# An Antibody Fv on an ArsR Family Transcriptional Regulator

The surface covered here belongs to an ArsR family transcriptional regulator from Euryarchaeota, a family of winged-helix proteins that bind DNA. The antibody's heavy-chain and light-chain variable domains meet it across several helices and a neighboring pair of strands with their connecting loop. Arginine, lysine and histidine make much of this surface basic, while valine, tyrosine and tryptophan give it greasy, aromatic patches. All structures were computed, and each verdict on binding was drawn from the predicted interface, not from an experiment.

Target sequence: MKKETIDLFFSTKTLQIFLKMDEEDYVANIRHKVGCMYSYTTAKMRAFEKLGLVTSERKGRVVWYKLTDRGRVLREKLKDLVEG

Starting antibody: VH: QVQLQESGPGLVKPSETLSLTCTVSGGSVSESNVEWGWIRQPPGKGLEWIGSIDDTGKAPYNPSLKSRVTISVDTSKNQFSLKMNSMTAADTAVYYCARFKIEDVNGDPENPLFFVDYWGQGTLVTVSS VL: QSALTQPPSVSGAPGQRVAISCTGSSADVGLSDYVHWYQQLPRTAPKLLIYGNSNRPSGVPDRFSGSQSGTSASLVITGLQPEDEADYFCQSDDPLRLAVVFGTGTKVTVL

A model of the two together, with the target as the first chain:
């Protein structure tokens, strides 16, 4: 696991964003579920995309984010770590 | 100079399905950066968005209507369509087809402008036995 | 039940100024920062009047102007003319529900 990935997930809010997003989701819905700022959520989704954990696609007026296979594997590992 | 024209029955019986078609001229239903949609207006009342569809086939709907609404595109005829199941007297309205323009602002695709730049003339649909 | 609240009616004499407010509900605040306005002349389809809070499409007179502050937007008509007698609707977007929201509508009467 890259150092950048580890550093990113030492934030409780970052973990919540990643764990609470649906398989395919959009920023307005994710920030609503987590209770954080729109700009903060957007920045974390971009960081996840840079790390290859999600991809994004514009469909009509909405930007959709999807978990990649790597993102799903990491999410399962993080769930095991957090929930014990 | 895009033009939109609704077609379909003006009278629908209760519990039946409304089927409307919008024919697009002066533009293409396959155009990116737009959505093609339906808006209704009960006589003497306000406007209600029903739903819209983009060039990828993604179709968001009004949450209060989505269980009985389907919007689809026929690219070969340059048309898009509305089906609404289980019609009641409360569904009597003028139905408009519309083109929604998507316009990004300040390079931010997460919060675009989304507004109707072309309206059809509207067709009255009455639900009566 | 998402709606934008507008006054049911406003009136003015020819040449005067009228303003129409468009306000989001405090319970449903989360709408887009951008408000658009439509004019509906009697027995006709609506047409775009203002988009992106303050932009006028080609062919719309400059006596129509729009602005936005906080959860409220405003359409102003200066130099009111008899042909301005119409219904006016604001519109925004609900990004959480992925839904378009129209205002309740305002009838402008020219005295």

Residues are numbered sequentially along each chain as shown. In the starting model, heavy-chain Glu35 formed a salt bridge with target Arg61, and heavy-chain Asp104 formed one with target Arg58. Light-chain Leu96 and Leu98 covered target Tyr26, His32, Val62 and Trp64. This antibody was the first reference.

Trial 1. Taken on its own, heavy-chain T56Y appeared to disfavor predicted binding. Thr56, in CDR-H2, had only grazed target Lys59. Tyr56 packed against that lysine and hydrogen-bonded to target Glu57, but contacts were lost elsewhere: heavy-chain Glu35 on Gly60, light-chain Asp93 on Arg61 and light-chain Leu98 on Trp64. The larger side chain may have gained its own contacts at its neighbors' expense. The reference was unchanged.

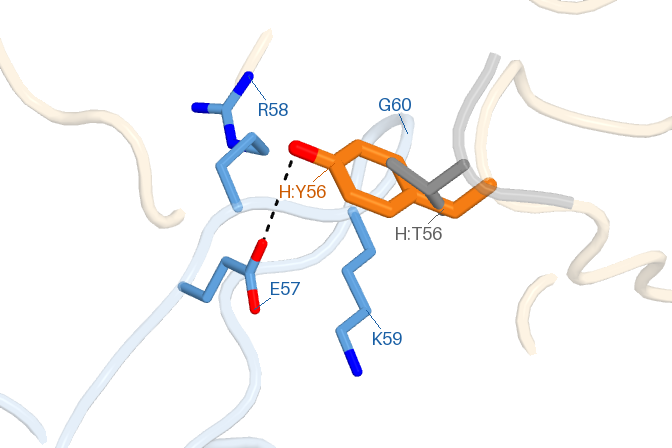
Heavy-chain T56Y beside target Glu57, Arg58, Lys59 and Gly60, with the old side chain in gray, the new one in orange and the target's residues in blue. Dashes in these pictures mark polar contacts in a single prediction; some don't hold up in repeat predictions, and the text doesn't count them.

Trial 2. The variant assessed here was heavy-chain D104E, and its predicted binding was about on par with that of the reference. Asp104, in CDR-H3, had formed a salt bridge with target Arg58. Glu104 kept the negative charge on a longer side chain but held no steady contact, and heavy-chain Pro109 no longer packed on target Val63. The contacts do not explain why these losses cost so little. The reference stayed as it was.

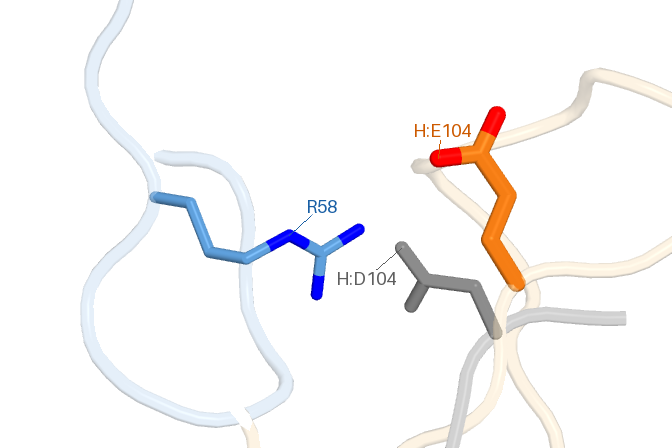
Heavy-chain D104E and target Arg58.

Trial 3. With L96E applied to the light chain, binding was predicted to go down by a large margin. Leu96, in CDR-L3, had packed on target His32 while its backbone hydrogen-bonded to Tyr26. Glu96 could not be placed with confidence. A charged side chain was probably a poor substitute for a greasy one that had served by packing. The reference was kept.

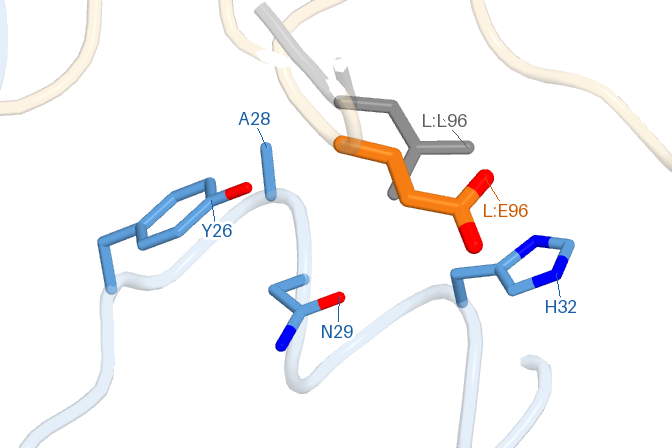
Light-chain L96E near target Tyr26, Ala28, Asn29 and His32.

Trial 4. Against the target, the heavy-chain K58F form was predicted to perform better than the reference. Lys58, in CDR-H2, had packed on target Lys59 and Trp64. Phe58 kept both contacts and added Val62. An uncharged aromatic ring likely suited this patch better than a lysine, which had also placed one positive charge near another. K58F was carried forward into a new reference.

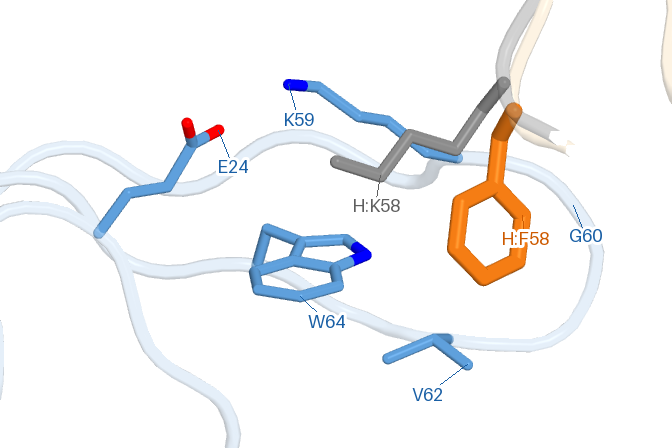
Heavy-chain K58F over target Glu24, Lys59, Gly60, Val62 and Trp64.

Trial 5. Computationally, the binder carrying heavy-chain I102E bound far less favorably than the reference. Ile102, in CDR-H3, had packed on target Gly60 and Arg61. In the variant the antibody adopted a different pose, where Glu102 formed a salt bridge with target Arg31, packed on Met37 and Tyr38, and hydrogen-bonded to the backbone of Tyr38. These new contacts evidently did not make up for the original arrangement, which the loss of a greasy side chain may have undermined. The mutation was not kept.

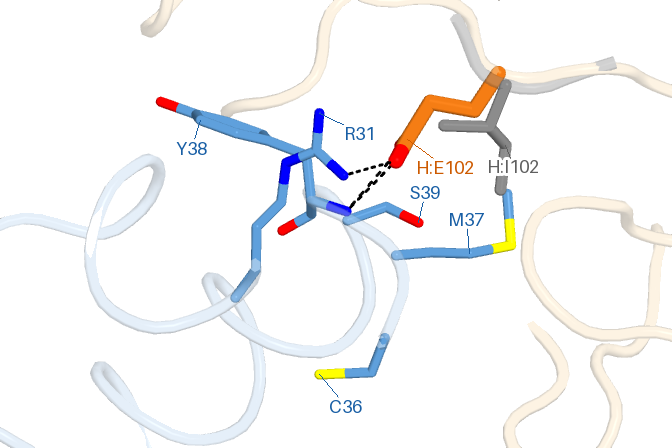
Heavy-chain I102E with target Arg31, Cys36, Met37, Tyr38 and Ser39, the old binder laid onto the new pose.

Trial 6. Benchmarked against the reference, the heavy-chain F58Y+D108S+N111G variant ranked far lower for predicted binding. Phe58 had packed on target Lys59, Val62 and Trp64; Asp108 had formed a salt bridge with Arg46; Asn111 had only brushed Tyr38. None of the three replacements could be placed confidently. Serine cannot supply the charge that faced Arg46, which may have contributed, but the trial cannot divide the loss among its mutations. The reference stood.

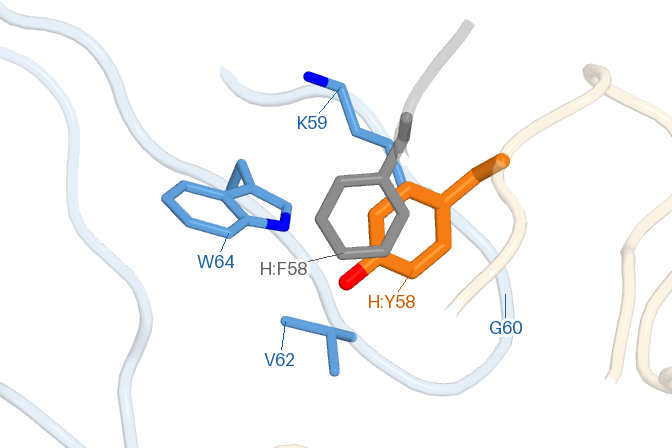
Heavy-chain F58Y near target Lys59, Gly60, Val62 and Trp64.

Trial 7. Taken on its own, light-chain L98R appeared to disfavor predicted binding strongly. Leu98, in CDR-L3, had packed on target Tyr26 and Val62, and its backbone had hydrogen-bonded to Arg61. Arg98 had no reliable position in the model. The mutation put a positive charge where a greasy side chain had been, close to the target's own Arg61, and repulsion is a plausible cause. The reference did not change.

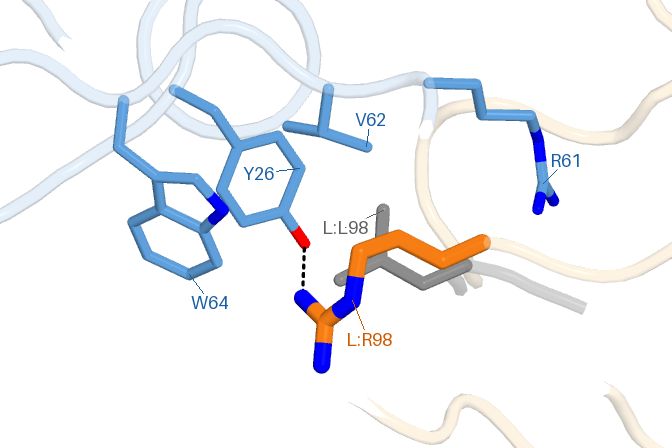
Light-chain L98R near target Tyr26, Arg61, Val62 and Trp64.

Trial 8. The variant assessed next was D54W+F58M+P95N, the first two mutations in the heavy chain and the last in the light chain; its predicted binding was far weaker than that of the reference. The side chain of Asp54 had hydrogen-bonded to the backbone of target Gly60, whereas Trp54 packed on Lys59 and Gly60. Met58 lost all the steady contacts of Phe58. Light-chain Pro95 had packed on Ala28, which Asn95 only grazed, and the salt bridge from heavy-chain Asp108 to Arg46 disappeared. Methionine's lack of an aromatic ring may have mattered, though the three effects cannot be separated. The reference was retained.

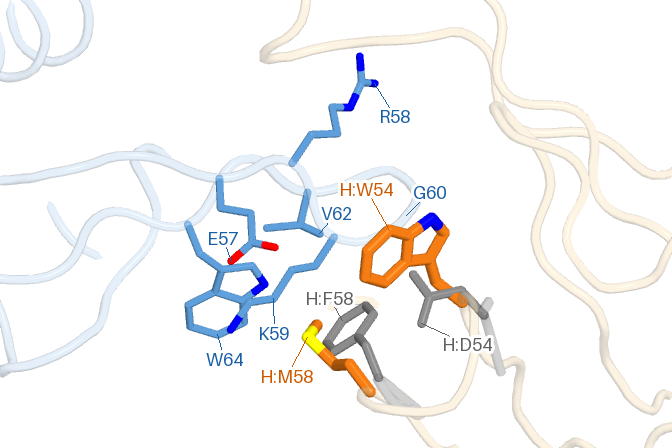
Heavy-chain D54W and F58M with target Glu57, Arg58, Lys59, Gly60, Val62 and Trp64.

Trial 9. With P95A+L96M applied to the light chain, binding was predicted to go down sharply. Pro95 had packed on target Ala28. Leu96 had packed on Ala28, Asn29 and His32, with a backbone hydrogen bond to Tyr26. Neither new residue settled into a confident position. Methionine is greasy too, so the contacts do not show why the loss was so large, or which mutation caused it. The reference remained.

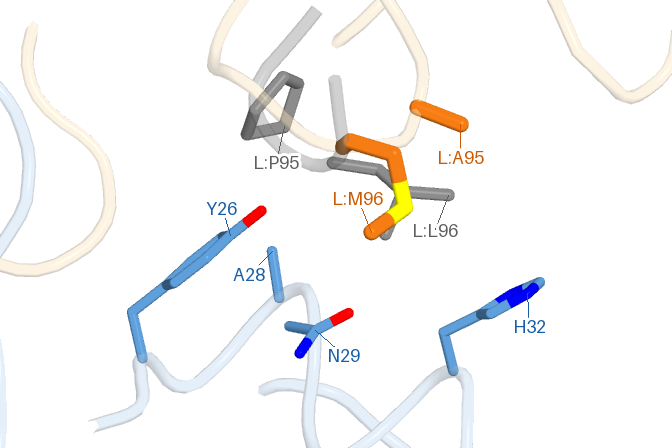
Light-chain P95A and L96M near target Tyr26, Ala28, Asn29 and His32.

Trial 10. Against the target, the heavy-chain F58I form was predicted to perform far worse than the reference. Phe58 had packed on target Lys59, Val62 and Trp64; Ile58 kept only Lys59, and heavy-chain Glu35 no longer packed on Gly60. Since isoleucine is also greasy, the aromatic ring itself was probably important here. Phe58 stayed in the reference.

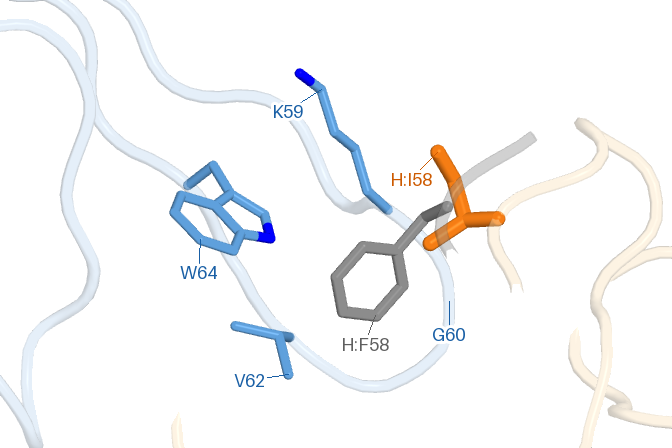
Heavy-chain F58I near target Lys59, Gly60, Val62 and Trp64.

Trial 11. Computationally, the binder carrying heavy-chain F114E bound far less favorably than the reference. Phe114, in CDR-H3, had packed on target Arg61. Glutamate could in principle pair with an arginine, yet Glu114 found no dependable placement. Opposite charge apparently could not replace the bulk of the aromatic ring. The mutation was dropped.

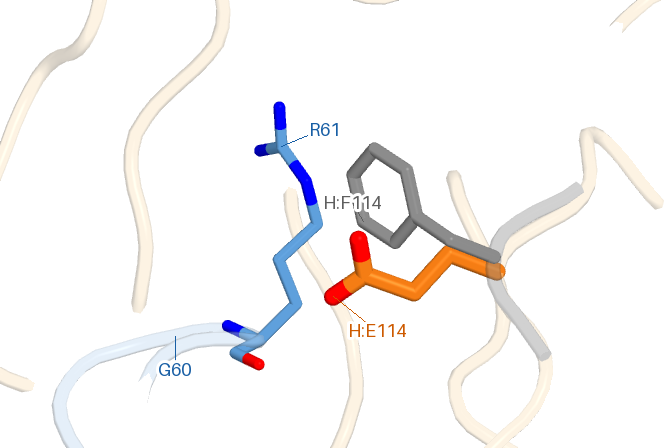
Heavy-chain F114E by target Gly60 and Arg61, the variant laid onto the earlier design's pose.

Trial 12. Benchmarked against the reference, the T56S+P112T+G30D variant, with two heavy-chain mutations and then one in the light chain, ranked higher for predicted binding. Light-chain Gly30, in CDR-L1, had made no steady contact; Asp30 formed a salt bridge with target Arg31. Ser56 merely grazed Lys59, and Thr112 only skimmed Arg58 and Arg61, where Pro112 had packed on Arg61. Heavy-chain Glu110 also gained packing on Val27 and exchanged a backbone hydrogen bond to Tyr38 for one from its side chain, while Pro109 lost its backbone hydrogen bond to Arg58. The new charge pair is a likely contributor, but no variant isolated it. All three mutations were carried forward.

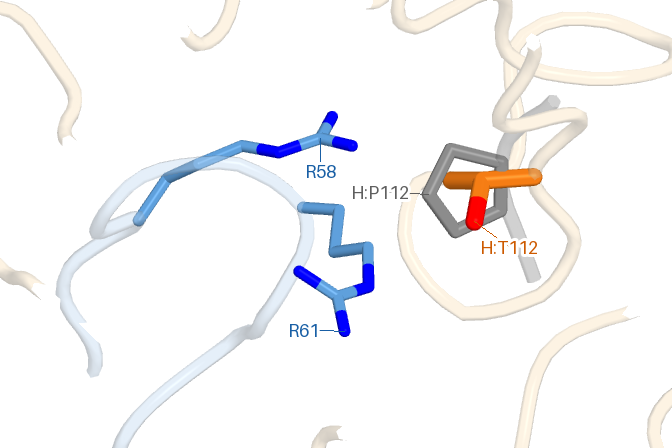
Heavy-chain P112T beside target Arg58 and Arg61.

Trial 13. Taken together, heavy-chain D54S and light-chain P95L (D54S+P95L) appeared to favor predicted binding. Asp54 had packed on target Gly60 and hydrogen-bonded to its backbone; Ser54 only skimmed Lys59 and Gly60. Pro95 had packed on Ala28, while Leu95 lightly touched Ala28, Tyr26 and Tyr38. Contacts became weaker at both positions, so they do not explain the gain. Both mutations entered the new reference.

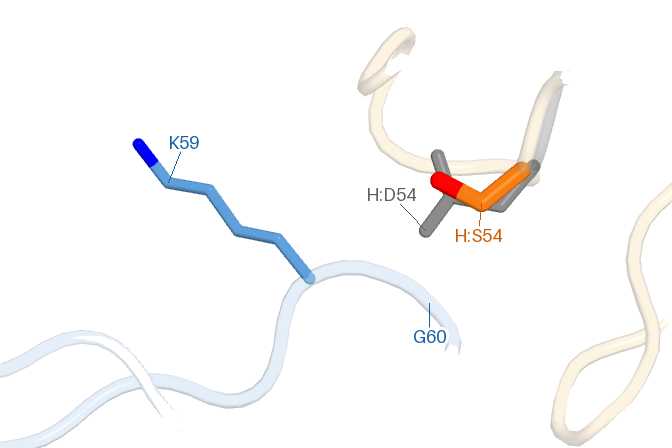
Heavy-chain D54S beside target Lys59 and Gly60.

Trial 14. The variant assessed here was heavy-chain T112I, and its predicted binding was about on par with that of the reference. Thr112 and Ile112 alike made only slight contact with target Arg58 and Arg61. With so little contact at stake, the change from a polar to a greasy side chain probably had little to act on. Thr112 was retained.

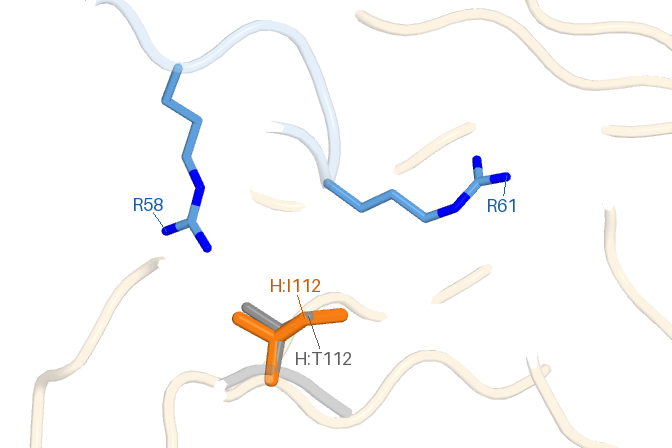
Heavy-chain T112I beside target Arg58 and Arg61.

Trial 15. With S54A+D93N+L98G applied, the first in the heavy chain and the others in the light chain, binding was predicted to go down by a wide margin. The antibody shifted on the target. Ala54 now packed on Tyr38, Asn93 lost Asp93's salt bridge with Arg61, and Gly98 lost the packing on Tyr26 and Val62, its backbone hydrogen bond moving from Arg61 to His32. The salt bridge between light-chain Asp30 and Arg31 also vanished. Losing both a charge and a greasy side chain may have loosened the light chain's hold, but the mutations were not tested apart. None was kept.

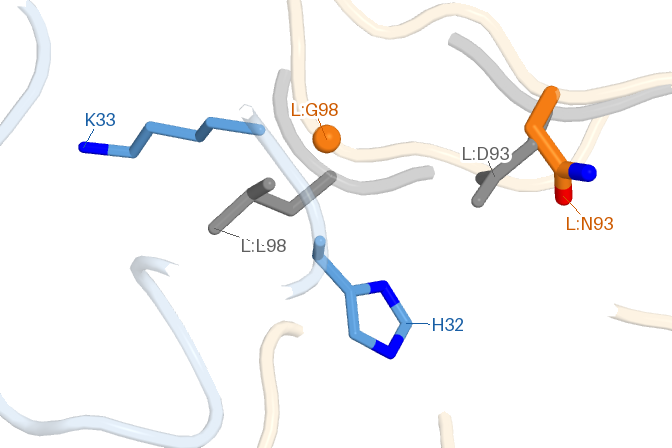
Light-chain D93N and L98G near target His32 and Lys33, the old binder laid onto the new pose.

Trial 16. Against the target, the F58W+P109Y+D93Q form, with two heavy-chain mutations and then one in the light chain, was predicted to perform worse than the reference. Trp58 kept the contacts of Phe58 and added Gly60 and Arg61. Tyr109 still packed on Val63 and gained a backbone hydrogen bond to Arg58. Gln93, however, had only a hydrogen bond to Arg61 in place of a salt bridge; heavy-chain Glu110 lost its hydrogen bond to Tyr38, and light-chain Leu98 its packing on Val62. The missing charge at position 93 may have contributed, but the cause remains shared. The reference held.

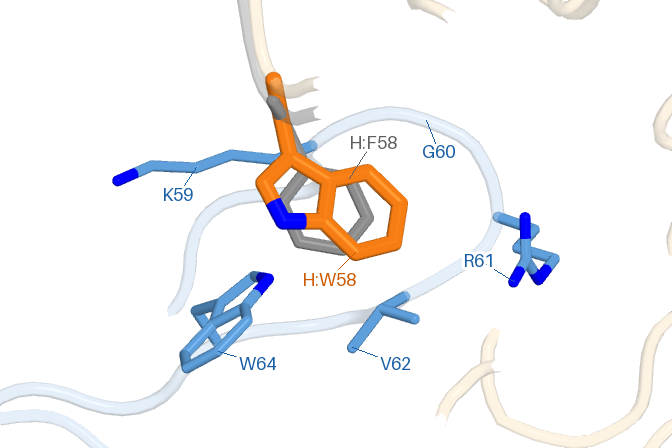
Heavy-chain F58W over target Lys59, Gly60, Arg61, Val62 and Trp64.

Trial 17. Computationally, the binder carrying heavy-chain P60F bound about as favorably as the reference. Pro60, in CDR-H2, had barely met target Arg61, whereas Phe60 packed on Arg61 and Val62. Light-chain Leu98 gained Trp64, but Phe58 lost Val62 and light-chain Asp93 lost both its packing and its salt bridge with Arg61. The gains and losses may roughly have cancelled. Pro60 was kept.

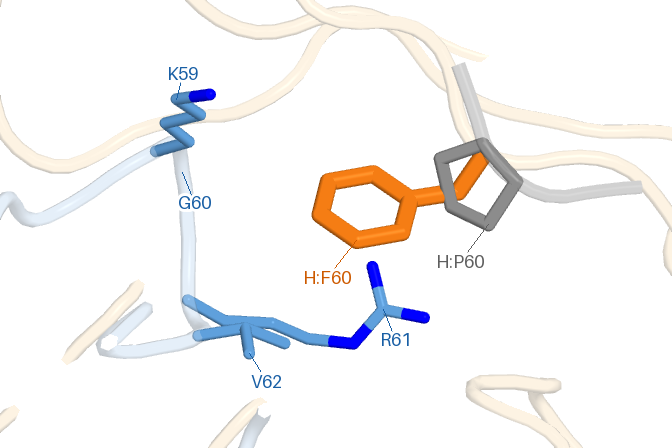
Heavy-chain P60F with target Lys59, Gly60, Arg61 and Val62.

The best design overall was therefore the reference set in Trial 13, carrying heavy-chain D54S, T56S, K58F and P112T with light-chain G30D and P95L. Its binding was predicted to be far better than that of the starting antibody.

Final antibody: VH: QVQLQESGPGLVKPSETLSLTCTVSGGSVSESNVEWGWIRQPPGKGLEWIGSISDSGFAPYNPSLKSRVTISVDTSKNQFSLKMNSMTAADTAVYYCARFKIEDVNGDPENTLFFVDYWGQGTLVTVSS VL: QSALTQPPSVSGAPGQRVAISCTGSSADVDLSDYVHWYQQLPRTAPKLLIYGNSNRPSGVPDRFSGSQSGTSASLVITGLQPEDEADYFCQSDDLLRLAVVFGTGTKVTVL

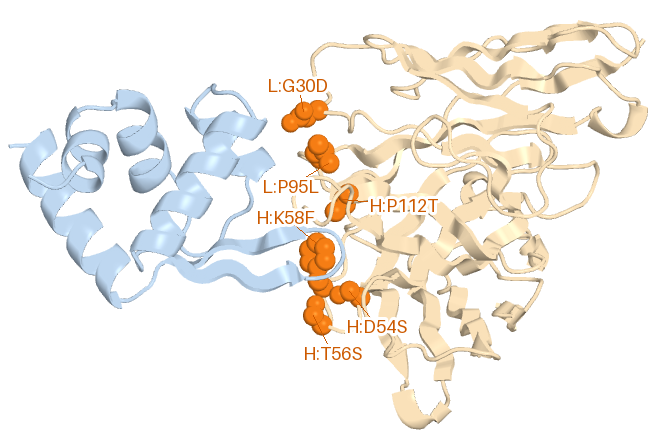
The whole final complex, target in pale blue and binder in pale orange, with the side chains that differ from the start shown as orange spheres.

What this target wants, as far as the predictions show, is a binder that sets greasy and aromatic side chains on its exposed patches and acidic ones against its basic residues. The clearest case is heavy-chain position 58, where phenylalanine was favored over lysine and isoleucine in direct comparisons; tyrosine, methionine and tryptophan appeared only in losing combinations. Heavy-chain Ile102 and Phe114, near target Arg61, and light-chain Leu96 and Leu98, near Tyr26, should stay greasy: a charged residue at any of them was predicted to be very costly.

Acidic residues suit the basic surface, with less certainty about each. In the final model, heavy-chain Glu35 and light-chain Asp93 paired with Arg61, heavy-chain Asp108 with Arg46, and light-chain Asp30 with Arg31. Glu35 was never varied, and the others changed only in combinations. The contacts of Asp93 and Asp104 were also lost in variants that scored about level, so no single salt bridge should be assumed essential.

At the edges, the predictions favor restraint. Tyrosine at heavy-chain position 56 was unfavorable, while small serines at 54 and 56 came with improved combinations. Positions 60 and 112 tolerated a greasy replacement without clear benefit. Above all, the predictions advise against putting a charge where a side chain works by packing, even when an oppositely charged target residue lies nearby.